Q: What is the target?

A: It is a HAD-superfamily hydrolase from Acytosteliales, possibly a single domain of the full protein. The binder is a 74-residue minibinder.

Q: Where is the site, given these sequences?

Target: MSATNIYASTEIKAVAFDLGGVVFSAGKEVAKQSWERRGYDSTLIRQLLISAESMQLRTGKMDDDTFWNVFFKKNVPDTYDVDLIKKLWYDGYVADLDIQMVIQSLRANGIKVVAFSGNISSRIDYLENKYNIRRFFDEEVYSFDYGYTKPDDRFVEALIQKVFPKAPKDKLADYGKHIFYIDDNPKDAEPALKYNIPTFIYQRGNIEPLRKKFDELGINVRASFMSLPIK

Starting binder: KKIQIRLYDDDDDDDDDDNIVDVDADASDDEIKKAIKKLGAKAKKGGRLYFLNDDNGLLGSADSDDDVDVDLLR

Co-folded model of the target and the binder:
Amino acid sequence: MSATNIYASTEIKAVAFDLGGVVFSAGKEVAKQSWERRGYDSTLIRQLLISAESMQLRTGKMDDDTFWNVFFKKNVPDTYDVDLIKKLWYDGYVADLDIQMVIQSLRANGIKVVAFSGNISSRIDYLENKYNIRRFFDEEVYSFDYGYTKPDDRFVEALIQKVFPKAPKDKLADYGKHIFYIDDNPKDAEPALKYNIPTFIYQRGNIEPLRKKFDELGINVRASFMSLPIK
Amino acid sequence: KKIQIRLYDDDDDDDDDDNIVDVDADASDDEIKKAIKKLGAKAKKGGRLYFLNDDNGLLGSADSDDDVDVDLLR
């Protein structure tokens, strides 16, 4: 039924982008250096940021104030500036300009662009203030809105349902072929295989293989003079 | 034509880039299986292998100690 509308005749209807490692740098190595330059114990900070409590934060089961101002503050020396540590972590997200150009070209071609990310609500707000990131995406699928994150099958199901709201839940794999999914981490992308979602594992700083993949898909991301450097 | 094999194990803090091996897709089944087993032997707790094609597309995955059907990688 839904496959018979004008948009269903197009092979790729949406492109889903991970944020960390794709739209932005992954951030943690830059943050590590920033913490260490200020005398913070980066090993301790990292342990807290990969903790079970951090997973609760990322899946929306713990709010930002409780994570940072109760859990985190309790587990670091009193001399630590928690607001600065948080900001330095979020500043590790540096925009990938080549990916931004690809996104602009996709949207100019009428292809839906979807943010698909395990993330933290306050980090998304920070990036919006800094980069105005919401203007790049037609839809946003974040772990803290759904209670699941990558590589959970249910999070991939949420992606498909967001792109195809009328798709029956027991037939989501029939719709996956219409989504092209870009992530830097194959562990996070693995559930996409179950749903027939074509994937691309992006390496930051190496955009040309992705452009060639879009050429093969018949999608022009090599764009007009407004999308290319002035000669 | 290459198949890239990446090993991930029990820690998301994996900054060890030498857990990646390229193999020729036209290599013999024994050569491909040998590369898979050699990389999988580096696995710590709960290691998993991911297979990518030349287009950076994800082909499949397996536990690091599983037998892999090499024909499915081609």

A: It centers on the target helix bearing P186, K187, A189, E190 and L193, and the strand running from T199 to I201. Binder D13 also reaches target K28 and R46. Every structure and binding outcome here comes from prediction, with nothing measured. Each round tests replacements in the binder against the parent sequence, the best design so far.

Q: What does L59V do in the first round?

A: Binder L59, on strand 4, only grazes target L193. The replacement outperforms the start in silico and is carried forward. Valine still just brushes L193, while binder D55 gains contact with target K213 and binder N56 loses a hydrogen bond to the target's I201 backbone. Valine's preference for strands may help, since the contacts offer little explanation.

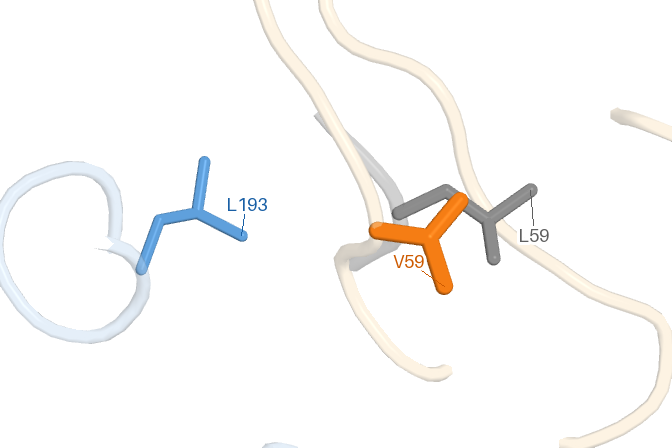
L59V beside target L193, with the old side chain gray, the new one orange and target residues blue. Throughout, dashed lines are the polar contacts of just the one model drawn; the text follows the consensus of the predictions, so the two can differ.

Q: What about L58F+S61K?

A: Binder L58, in a loop, rests against target A189 and L193, and its backbone hydrogen-bonds to T199. Binder S61, on strand 4, hydrogen-bonds to target E190. The pair is computed to be strongly unfavorable, and no reliable binding arrangement emerges. Either larger side chain could crowd the target helix, but their effects cannot be separated.

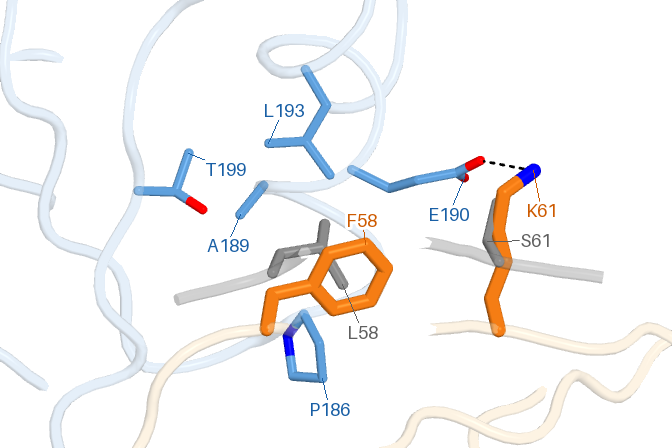
L58F+S61K with target P186, A189, E190, L193 and T199.

Q: And D55E+L58M?

A: Binder D55, in the same loop as L58, forms a salt bridge with target K213 near the like-charged E216, while L58 lies against the target helix. This variant underperforms badly in silico. Glutamate keeps the bridge but no longer nestles against K213, and methionine spreads onto target P186 and E190. Longer, more flexible side chains may fit less snugly, though neither can be blamed alone.

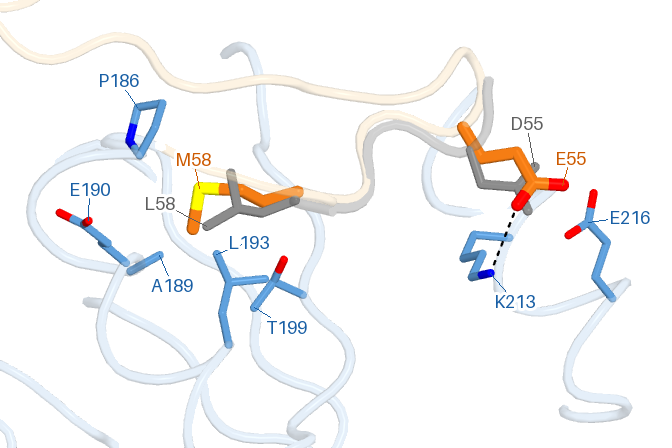
D55E+L58M with target P186, A189, E190, L193, T199, K213 and E216.

Q: How does R48Y fare?

A: Binder R48, on strand 3, makes a salt bridge with target E190. The replacement is computed to be unfavorable. Tyrosine hardly reaches E190, and binder Y50 loses its own hydrogen bond to that glutamate. The likely cost is a weakened polar network around the target's negative charge.

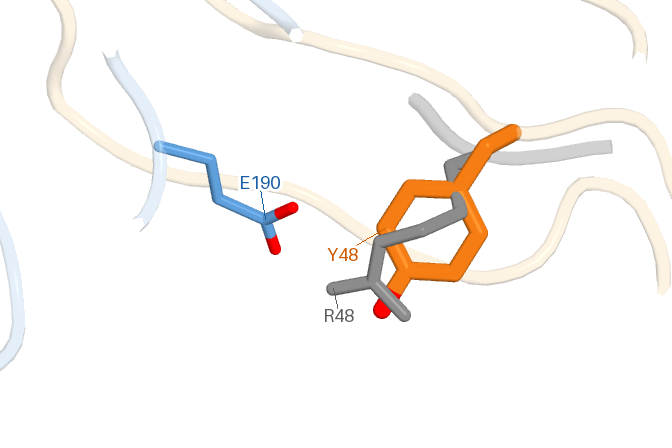
R48Y beside target E190.

Q: What happens with A25G+L52F?

A: Binder A25 sits in a loop without lasting target contact, and L52, on strand 3, leans on target I201. The pair underperforms by a wide margin in silico, leaving no trustworthy model of the complex. Phenylalanine might be too bulky beside I201, or glycine might loosen the binder's fold.

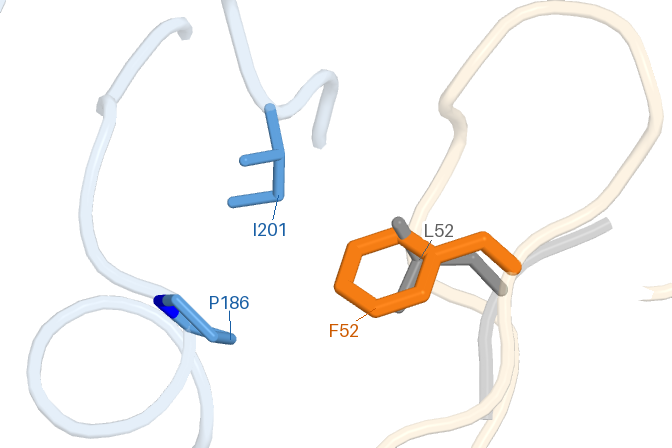
L52F with target P186 and I201.

Q: What comes of Y8S+N56V?

A: Binder Y8, on strand 1, covers target P186. The loop residue N56 touches target F200 and pairs its backbone with I201. Together the replacements are computed to be unfavorable. Valine preserves both interactions and adds side-chain contact with I201, whereas serine leaves P186 and only skims K187. Losing the ring against proline is a plausible cause, though untested alone.

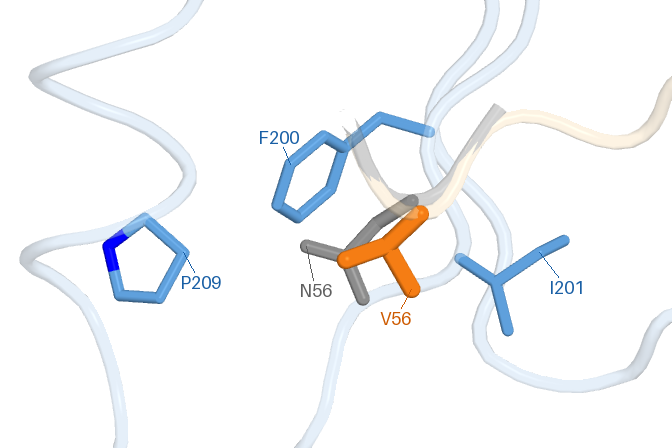
N56V with target F200, I201 and P209.

Q: How about Y50L+L58I?

A: Binder Y50, on strand 3, lies across target P186, K187 and E190, hydrogen-bonding to the last. L58 sits against target A189 and L193. In silico, the pair underperforms the parent sequence. Isoleucine adds contact with target P186 and I201, but leucine at 50 gives up K187 and the hydrogen bond. The extra nonpolar contact may not repay that loss, or isoleucine itself may fit poorly.

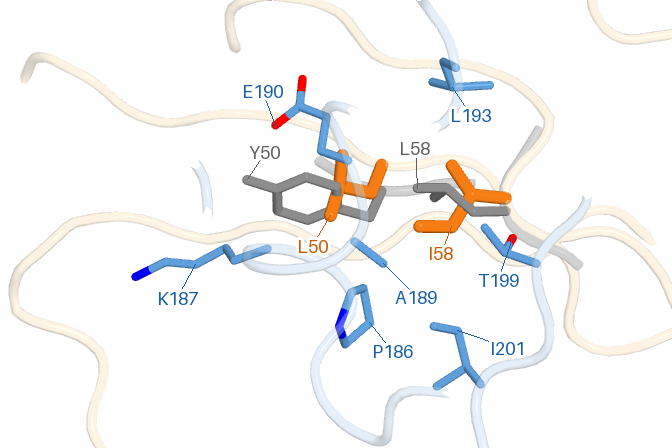
Y50L+L58I with target P186, K187, A189, E190, L193, T199 and I201.

Q: What does D9N+G57Y do?

A: Both are binder loop positions: D9 has no persistent target contact, and G57 only brushes target T199. The combination is computed to be favorable and joins L59V in the parent sequence. Tyrosine settles among target I6, Y7, F180, P198, T199 and K213, and binder L58 now pairs backbone to backbone with T199. Binder N9 and D10 gain backbone hydrogen bonds with target K187. Filling a largely nonpolar patch that glycine leaves empty probably helps, although D9N may share the credit.

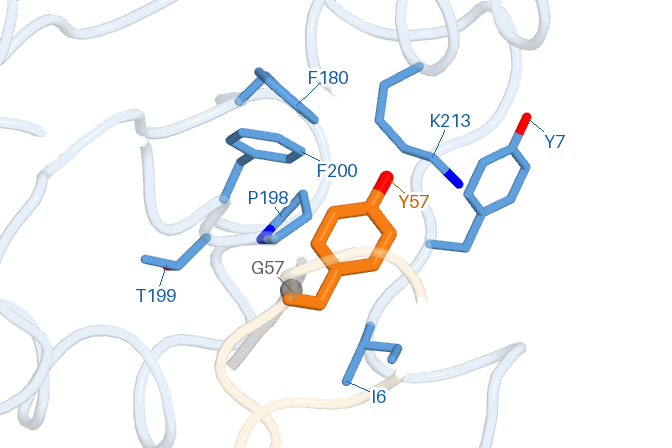
G57Y with target I6, Y7, F180, P198, T199, F200 and K213.

Q: And Y50R?

A: Binder Y50 still spans target P186, K187 and E190, with its hydrogen bond to E190. The replacement is computed to be highly unfavorable. Arginine does form a salt bridge with E190 and still touches P186 and K187, but it no longer lies against the glutamate. Taken with the leucine variant, this suggests that a flat ring with a polar tip suits the spot better than charge or hydrophobicity alone.

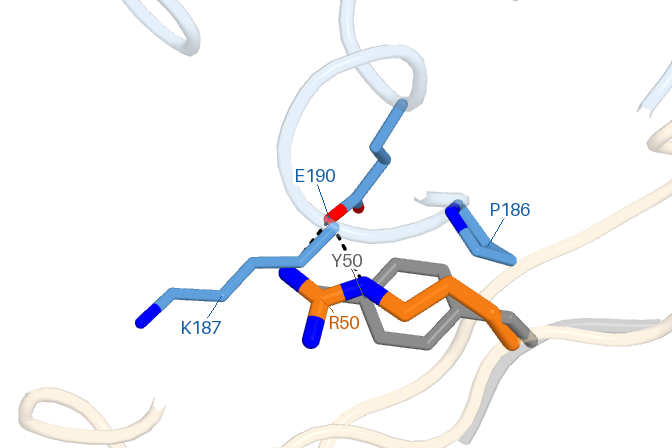
Y50R with target P186, K187 and E190.

Q: What is the result of D14E+D15V?

A: In the binder's acidic loop, D14 forms a salt bridge with target K28, and D15 has no regular partner. The pair outperforms the parent sequence in silico, so both are kept. Neither new residue holds a target contact, yet farther away binder N53 and D55 gain hydrogen bonds to target Y7. The effect may be indirect, and the local contacts do not explain it.

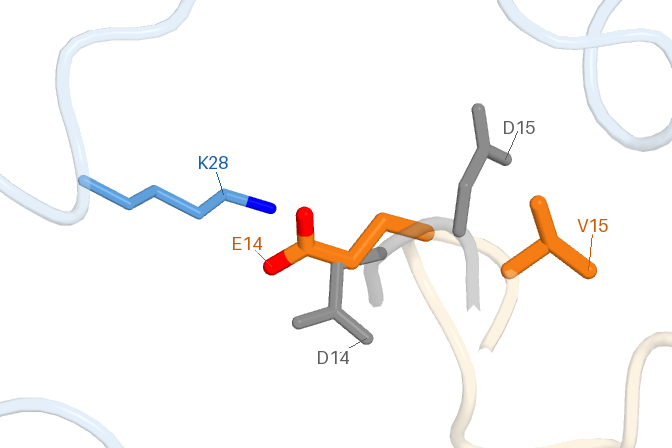
D14E+D15V near target K28.

Q: What about D13W?

A: Binder D13, in that loop, makes salt bridges with target K28 and R46 and a backbone hydrogen bond with N185. The replacement is computed to be roughly neutral and is not adopted. Tryptophan lies against target K28, R46, L49 and I50, with a backbone hydrogen bond to K28. The new packing seems to offset the lost charge pairing.

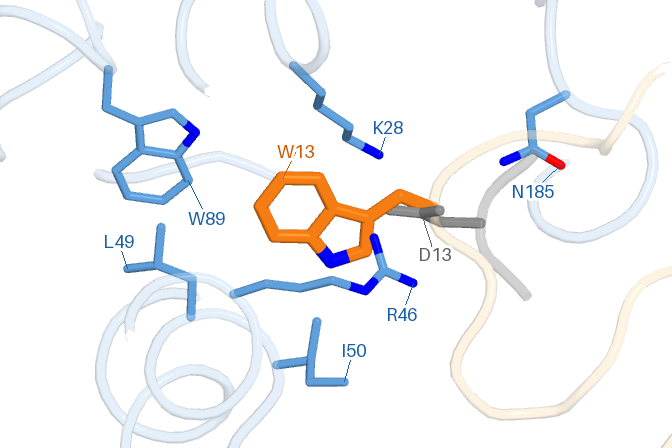
D13W with target K28, R46, L49, I50, W89 and N185.

Q: How does D55K+G60S fare?

A: Binder D55 now hydrogen-bonds to target Y7 besides bridging to K213. Binder G60, on strand 4, lightly touches target S2, A3 and L193. This pair underperforms severely in silico. Lysine switches to target E216, serine just grazes L193, and binder N53 and Y57 lose their hold on target Y7. Reversing the charge may unravel that network, though serine could contribute.

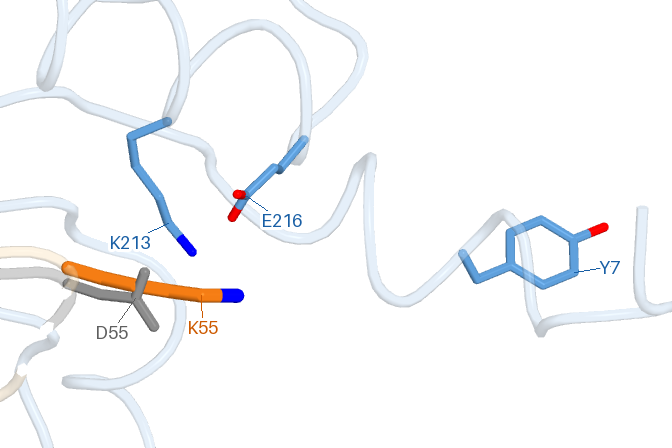
D55K with target Y7, K213 and E216.

Q: And D55Y?

A: The same binder aspartate links target Y7 and K213. Tyrosine there is computed to be unfavorable. It makes only glancing contact with target F200, K213 and E216, and binder N53 and Y57 again let go of target Y7. This supports a need for a short acidic side chain, consistent with the glutamate and lysine variants.

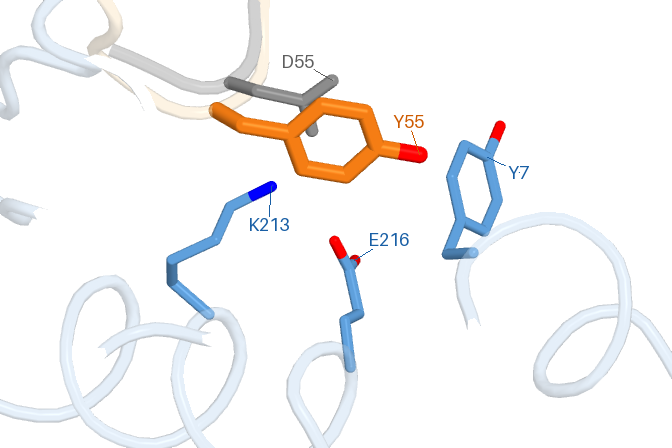
D55Y with target Y7, K213 and E216.

Q: What happens with D12E+G60M?

A: The backbone of binder D12, in the acidic loop, hydrogen-bonds to target K187, while G60 lies close to target S2, A3 and L193. The variant falls far behind the parent sequence in silico, with no dependable bound structure. Position 60 may have little room for a side chain, which would also fit the serine variant, but neither is tested alone.

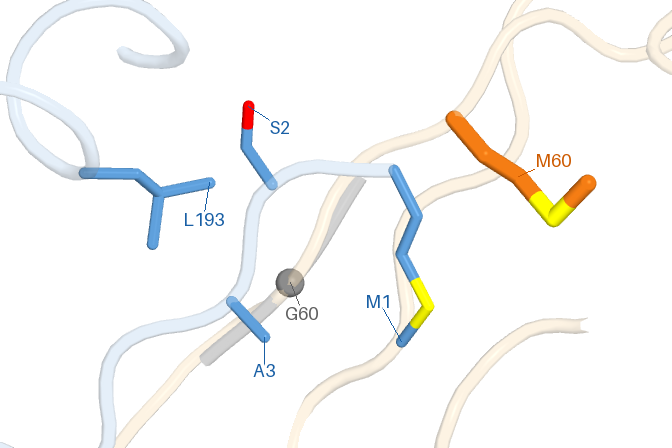
G60M, laid onto the parent sequence's pose, with target M1, S2, A3 and L193.

Q: What does D66W+V68L do?

A: Both lie in a binder loop near target M1, which D66 brushes and V68 rests against. The computed effect is unfavorable. Neither new residue keeps a stable target contact, binder A62 loses M1, and binder D55 loses target Y7. The larger side chains may dislodge the target's N-terminal segment.

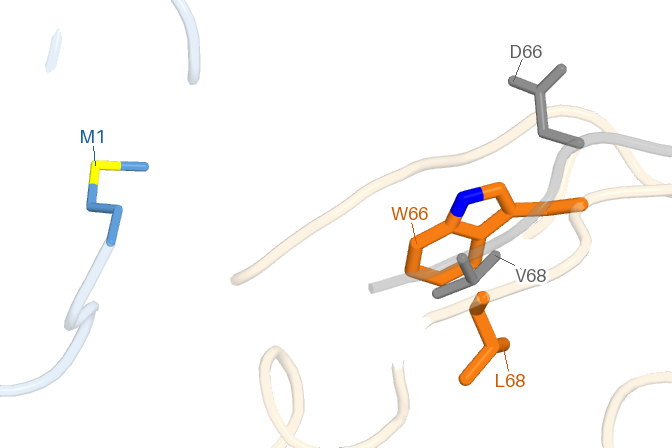
D66W+V68L near target M1.

Q: Which design is best overall?

A: The one carrying D9N+D14E+D15V+G57Y+L59V. It far outperforms the start in silico, and its interface is predicted with confidence.

Final binder: KKIQIRLYNDDDDEVDDDNIVDVDADASDDEIKKAIKKLGAKAKKGGRLYFLNDDNYLVGSADSDDDVDVDLLR

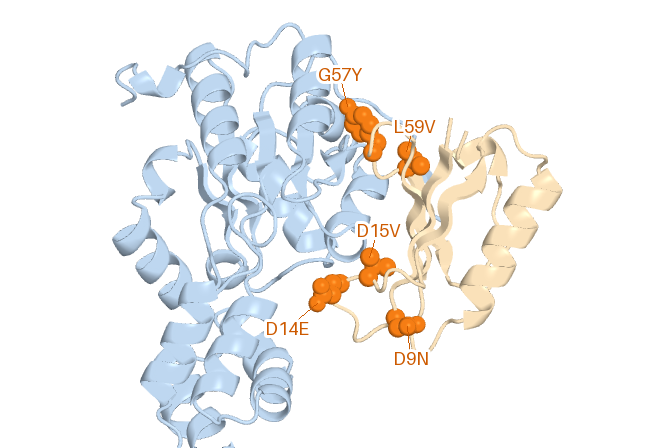
The final complex, with the target pale blue, the binder pale orange and side chains that differ from the start as orange spheres.

Q: What does this target want from a binder?

A: The predictions favor tyrosine at binder 50 across target P186, K187 and E190, with binder R48 and S61 also engaging E190. They favor a short acid at 55 between target Y7 and K213. On evidence from paired replacements, they also favor aromatic rings at 8 and 57, against target P186 and the F180 patch respectively, and leucines at 52 and 58. Valine suits 59, within a binder stretch whose backbone pairs with target I201, T199, T4 and S2. Position 13 accepts either aspartate or tryptophan.

The predictions argue against swapping Y50 for arginine or putting tyrosine at 48 or 55. More tentatively, they discourage added bulk at binder 52, 58, 60, 61, 66 and 68. A new salt bridge or extra contact is no guarantee of better predicted binding when it displaces an existing fit.